# Minibinder edits against a Dactylosporangium ATPase domain

The target is a histidine kinase/HSP90-like ATPase domain-containing protein from Dactylosporangium, possibly just one domain of it. Its site combines a strand near the N-terminus with the neighbouring helix. A 65-residue minibinder meets them mainly with its second strand and first helix.

Target sequence: MDLRLTVDLPRDLDRMNTLRHVLDGALDGLGVAAQAREDVGLIISETWANVIAHVRVGAAFQVRATVDEDQCVIEVTHPGDQASEVINALTTSGHSLRIVAALADAVDVDSDGLLVKVTKKL

Starting binder: MPNPKFTVRIKVYEEKILVNLEKNDAEIVRRVLKKILSSYKGNLVEINIYDKDKKELKSLKKRLN

All structures and binding effects described here are computed, not measured. Each round edits the baseline, meaning the best design so far.

## Round 1: N24L+I36E

The N24L+I36E variant's engagement with the target likely fades. In the starting binder's helix, N24 has no consistent contact, while I36 rests against target V22. The variant cannot be placed reliably. Burying a charge beside valine is a plausible cause, though neither edit is tested alone.

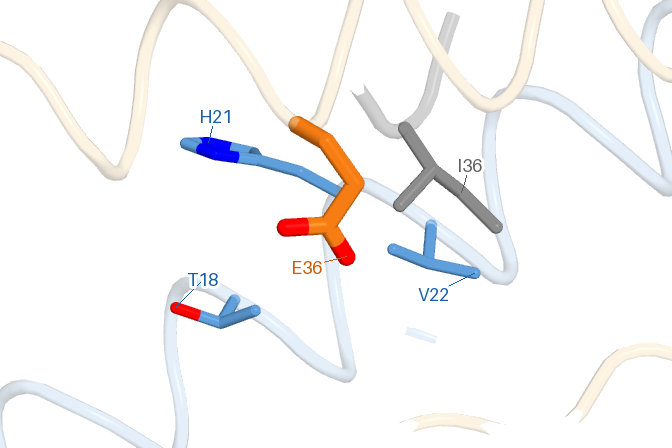
I36E beside target T18, H21 and V22, with the old side chain gray, the new one orange and target residues blue. The close-ups each come from a single predicted structure, whose polar contacts are dashed; the text goes by what most predictions agree on, which may be fewer bonds.

## Round 2: E15D+L21Q

Predicted binding under E15D+L21Q is impaired. Binder loop residue E15 forms a salt bridge with target R15, and strand residue L21 touches target L3. The edits shorten one side chain and make the other polar, but the resulting pose is too uncertain to show which matters.

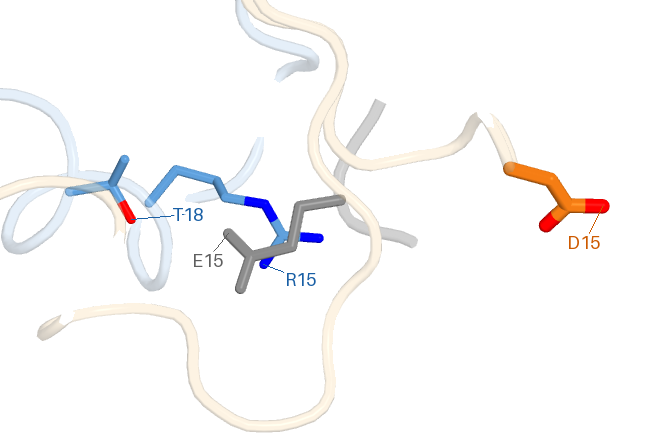
E15D overlaid on the earlier pose, near target R15 and T18.

## Round 3: P2G

P2G does essentially nothing to modelled binding. Neither proline nor glycine keeps a contact from this N-terminal loop position, and the starting design remains the baseline.

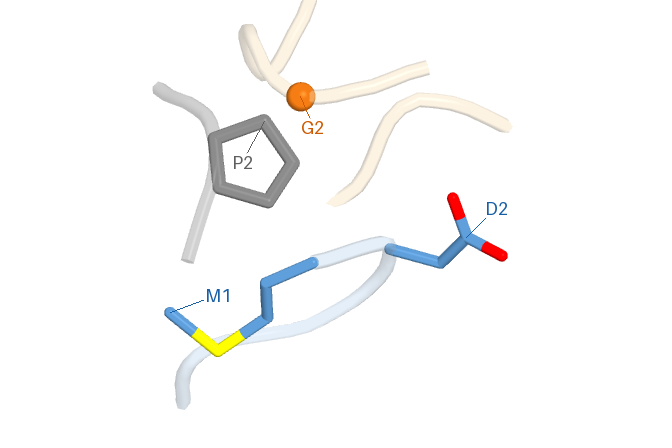
P2G with target M1 and D2.

## Round 4: E15Y

Built from the baseline, E15Y is predicted to be the stronger binder. Tyrosine gives up the salt bridge and lies against target R15 and T18. The pose also shifts: binder L18 moves its backbone pairing from target D8 to T6, and binder N20 from target T6 to R4. The gain could reflect the ring's broad surface, the new strand register or both. E15Y is carried forward.

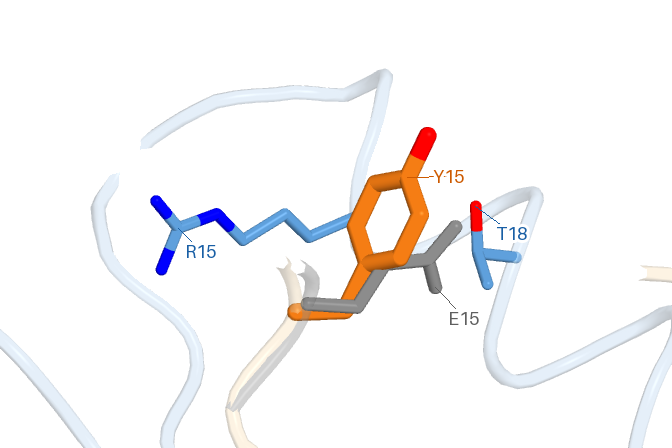
E15Y near target R15 and T18, with the old binder overlaid on the new pose.

## Round 5: L18F

With L18F, engagement likely remains steady. Both residues hydrogen-bond to target T6 through the backbone, so the ring apparently adds little. The baseline keeps leucine.

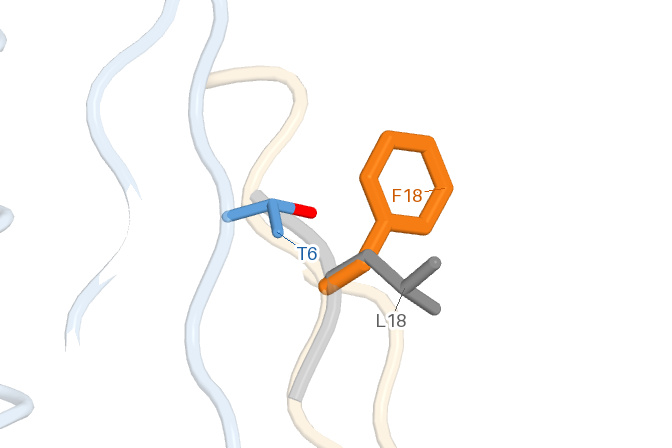
L18F beside target T6.

## Round 6: L21F

Computed binding under L21F is improved. Like leucine, phenylalanine contacts target L3, and its larger face may cover that hydrophobic side chain better. Binder M1 also reaches target L3, while binder Y15 adds contact with target L9 and a hydrogen bond to target R15. L21F joins the baseline.

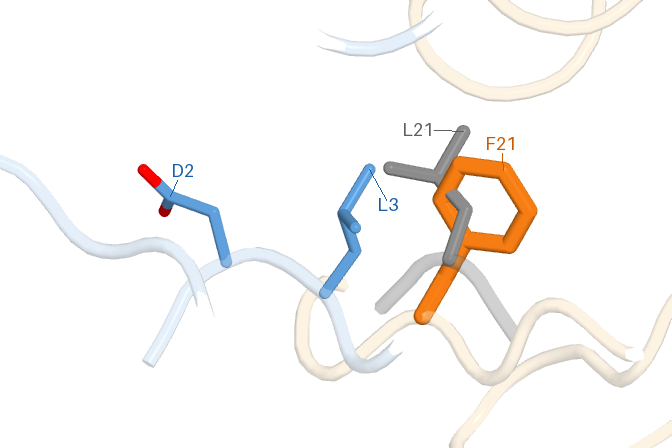
L21F beside target D2 and L3.

## Round 7: S39V

Relative to the baseline, S39V reduces predicted binding. Serine in the binder's helix only grazes target H21, whereas valine presses against H21 and V22. However, binder M1 and V32 lose target L3, and binder K16 loses its backbone bond to target D8. The extra bulk may unsettle the wider interface, and serine stays.

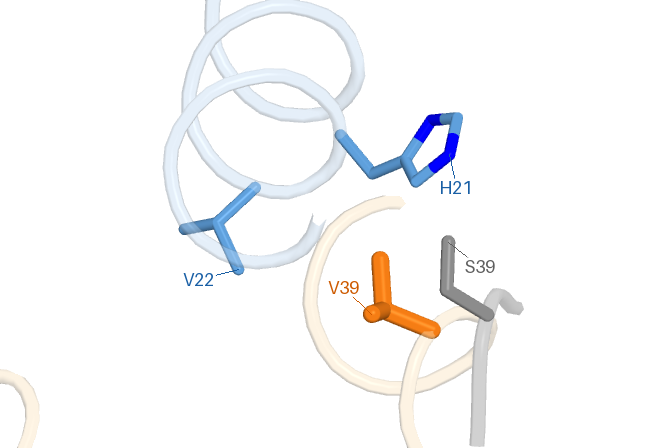
S39V beside target H21 and V22.

## Round 8: I17N+V32F

Made from the same baseline, I17N+V32F is expected to be a far weaker binder. Binder I17 normally contacts target V7 and V22, while binder V32 nestles among target L3, A26, G29 and L30. No dependable pose emerges. A polar amide in the first patch or an oversized ring in the second could be responsible.

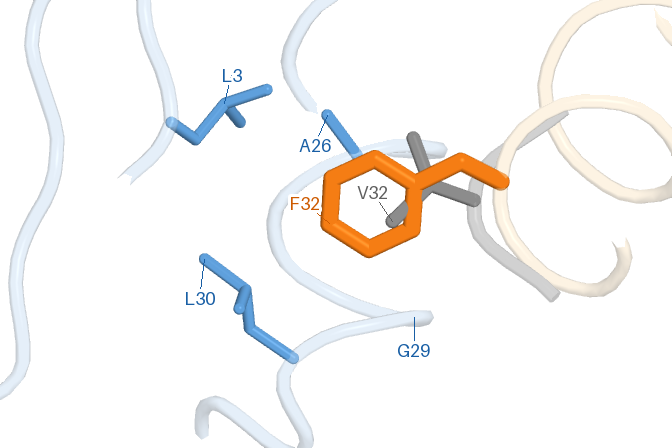
V32F among target L3, A26, G29 and L30.

## Round 9: V19Y

The V19Y variant's engagement likely fades sharply. Valine sits midway along the binder's pairing strand and touches target L3 in the baseline. With tyrosine, the binder's placement becomes uncertain, suggesting too little room for a large, polar-tipped ring.

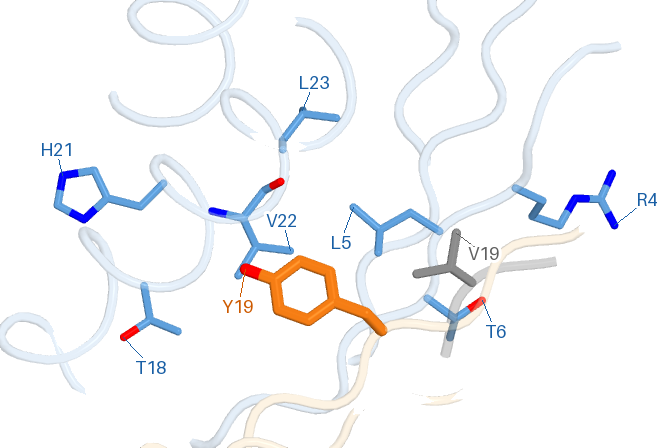
V19Y overlaid on the earlier pose, with target R4, L5, T6, T18, H21, V22 and L23.

## Round 10: Y15H

Modelled binding under Y15H is impaired. Tyrosine contacts target L9, R15 and T18 and hydrogen-bonds to R15, but histidine retains only T18. Binder M1 and V32 also lose target L3. The smaller ring seems unable to span the same surface.

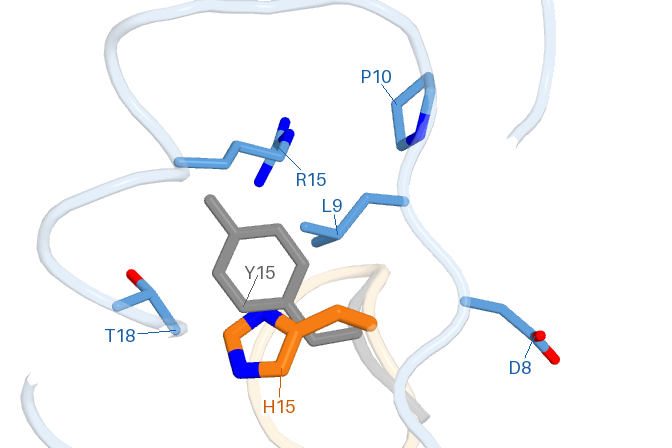
Y15H with target D8, L9, P10, R15 and T18.

## Round 11: I17N+F21W

I17N+F21W greatly reduces predicted binding. It replaces the isoleucine against target V7 and V22 and enlarges the ring against target L3, leaving no trustworthy pose. Both variants containing I17N fare very poorly, which casts suspicion on that edit without isolating it.

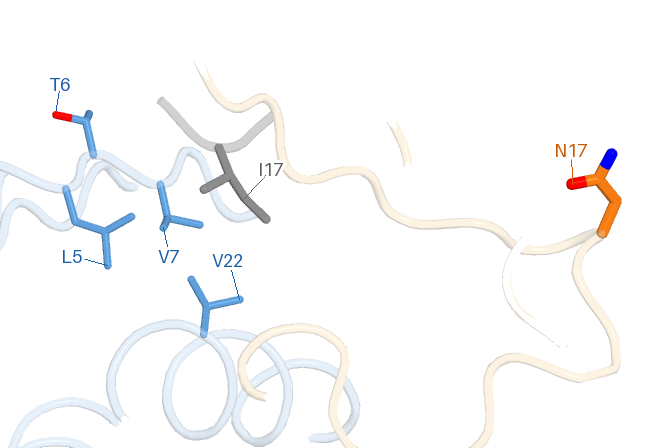
I17N overlaid on the earlier pose, with target L5, T6, V7 and V22.

## Round 12: Y15E+N20V

Compared with the baseline, Y15E+N20V is the stronger binder in the predictions. The restored glutamate forms a salt bridge and a backbone hydrogen bond with target R15, plus a hydrogen bond with target T18. The pose shifts, returning binder position 20 from target R4 to its original backbone partner, T6.

Valine favors strand geometry and may stabilize this register, in which glutamate could suit the loop. Neither edit can be credited alone, and both are carried forward.

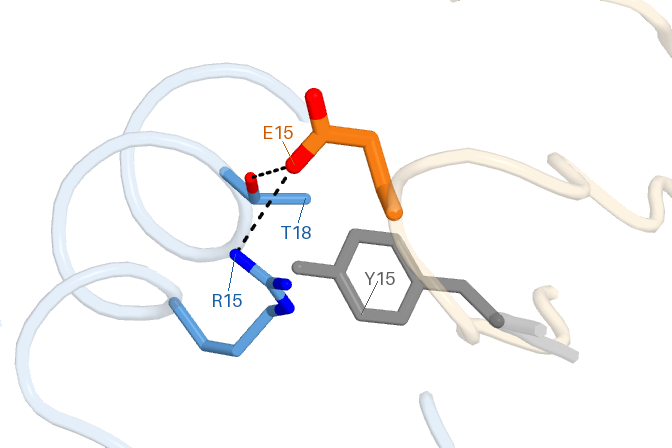
Y15E near target R15 and T18, with the old binder overlaid on the new pose.

## Round 13: E15D+L18A

With E15D+L18A, engagement likely falls steeply. Aspartate keeps hydrogen bonds to target R15 and T18 but loses the salt bridge and the packing against T18. Alanine preserves the backbone bond to target D8, while binder E22 loses its salt bridge to target R4. Alanine's lower strand preference might loosen the pairing, but this round cannot separate the edits.

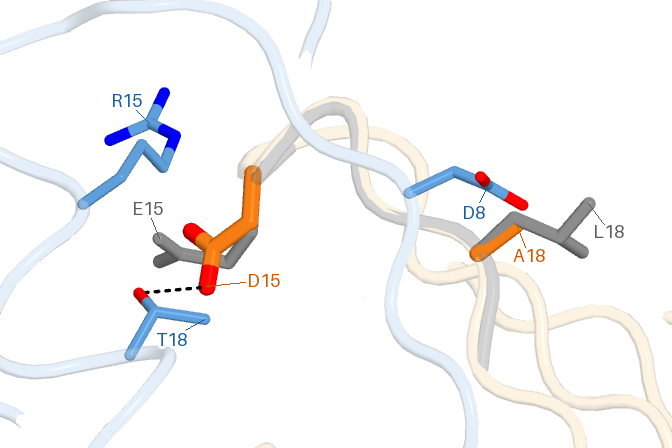
E15D+L18A with target D8, R15 and T18.

## Round 14: K23T+Y40F

Predicted binding under K23T+Y40F is improved. At the binder strand's end, lysine touches target D2 and L3 and hydrogen-bonds to the backbone of target M1; threonine bonds to the D2 backbone instead. Binder M1 and F21 regain target L3.

In the loop after the binder's helix, phenylalanine loses tyrosine's hydrogen bond to target T18 but still lies against T18 and V22. A strand-favoring threonine, a more hydrophobic ring or both may help. The pair enters the baseline.

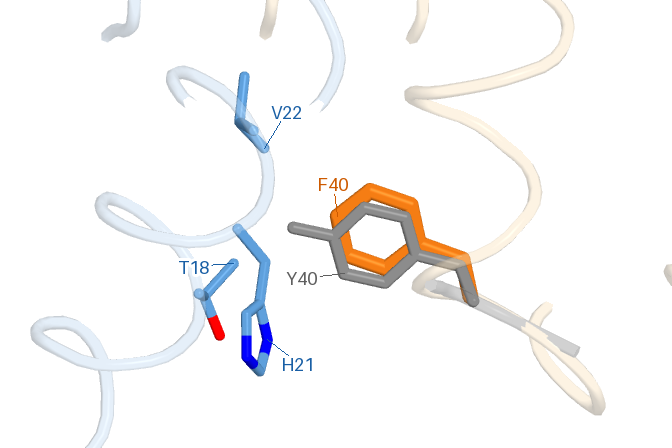
Y40F beside target T18, H21 and V22.

## Round 15: E22Q

E22Q makes essentially no difference to computed binding. The backbone bond to target R4 survives, suggesting that this strand position needs no negative charge. The edit is not retained.

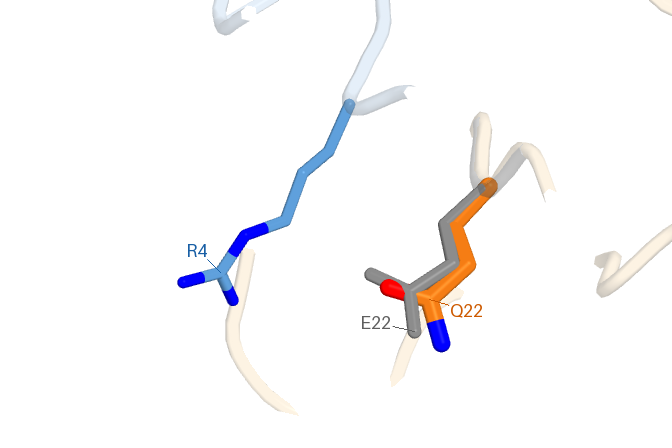
E22Q beside target R4.

## Round 16: E15Q

Built from the baseline, E15Q is predicted to be neither stronger nor weaker. Glutamine keeps the hydrogen bonds to target R15 and T18, without the salt bridge or T18 packing. Those two contacts appear dispensable here, though the baseline keeps glutamate.

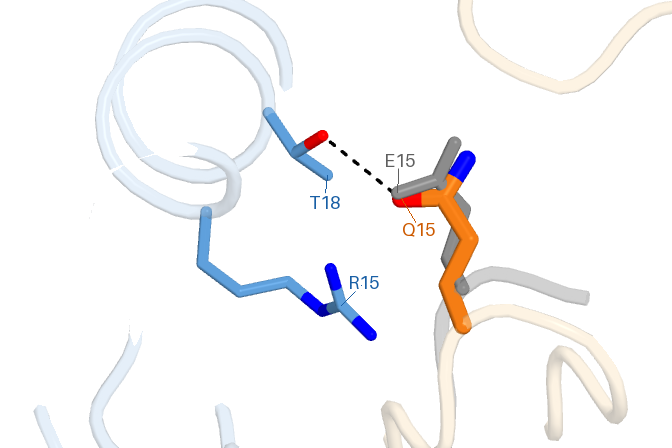
E15Q beside target R15 and T18.

## Round 17: E15D

The E15D variant's engagement likely remains steady, and the baseline stands. Aspartate retains only the backbone bond to target R15, while binder I17 trades target L9 for R15. This tolerance points toward L21Q and L18A as the costly edits in rounds 2 and 13, although those baselines differ.

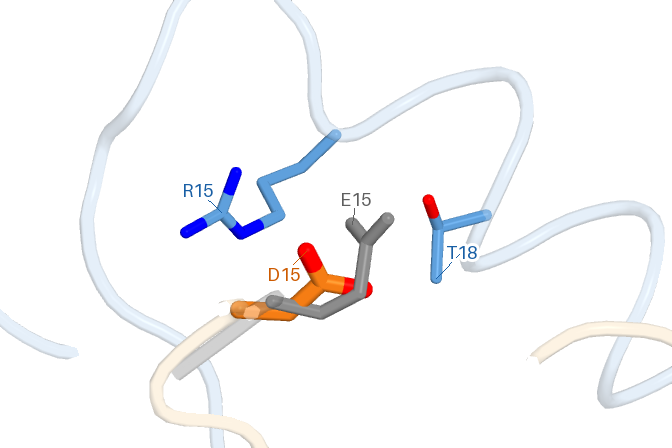
E15D beside target R15 and T18.

## Round 18: V20Y

Modelled binding under V20Y is preserved. Tyrosine makes the same backbone bond to target T6 and, like valine, suits a strand. Unlike neighbouring binder position 19, this one seems to have room for a ring. Valine stays.

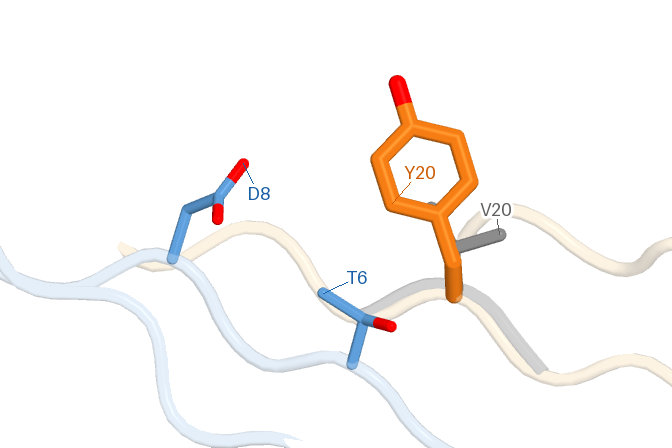
V20Y beside target T6 and D8.

## Round 19: K16H

K16H leaves predicted binding about where it is and is not adopted. Both side chains only brush target D8, L9 and P10, with histidine also grazing R15. Binder E15 loses its hydrogen bond to target T18, and binder I17 moves from target L9 to R15, at no evident cost.

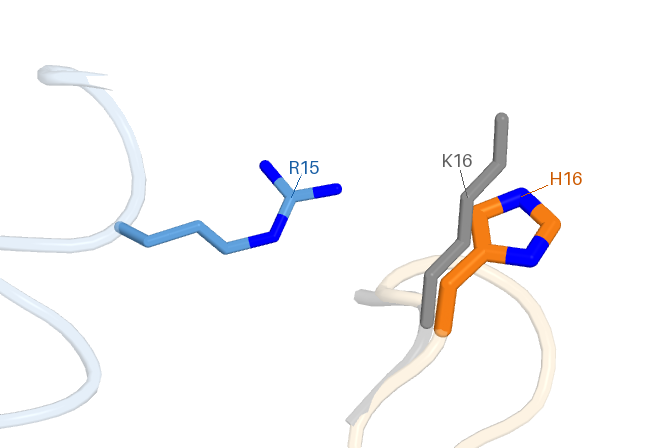
K16H beside target R15.

## The resulting design: N20V+L21F+K23T+Y40F

The best design overall comes from round 14 and is predicted to bind far better than the start. Position 15 is back to its original glutamate.

Final binder: MPNPKFTVRIKVYEEKILVVFETNDAEIVRRVLKKILSSFKGNLVEINIYDKDKKELKSLKKRLN

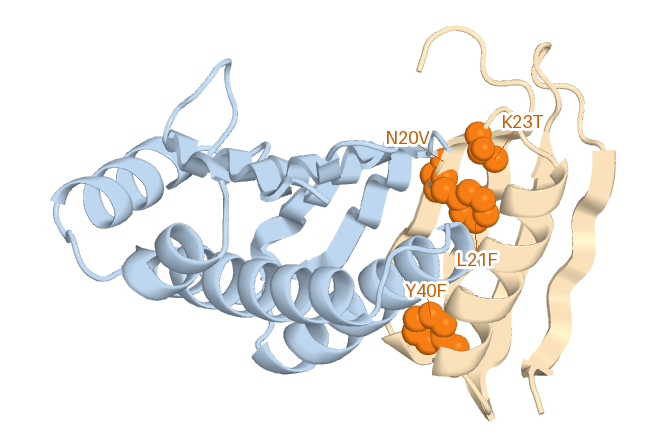
The final complex, with the target pale blue, the binder pale orange and the N20V+L21F+K23T+Y40F side chains as orange spheres.

## What this target wants from a binder

The predictions favor a paired strand, with the backbones of binder positions 18, 20 and 22 bonded to target D8, T6 and R4. Side chains there can vary: leucine or phenylalanine at 18, valine or tyrosine at 20, and glutamate or glutamine at 22. The alternating positions favor hydrophobic residues, with binder I17 against target L9, binder V19 against target L5, V7 and V22, and binder F21 against target L3 and L5.

Along the target helix, the favored design sets compact V32 against target A26 and G29, and I36 and F40 against target V22. F40 is supported only together with T23. Binder R31 hydrogen-bonds to target G29 and binder K35 forms a salt bridge with target D28, though neither is varied. Binder position 15 depends on context: tyrosine beats glutamate and histidine in earlier baselines, while glutamate, glutamine and aspartate are comparable in the final one.

The predictions argue directly against tyrosine at binder position 19 and valine at 39. From paired edits only, they also discourage polar residues at 17, 21 and 36, alanine at 18, phenylalanine at 32 and tryptophan at 21.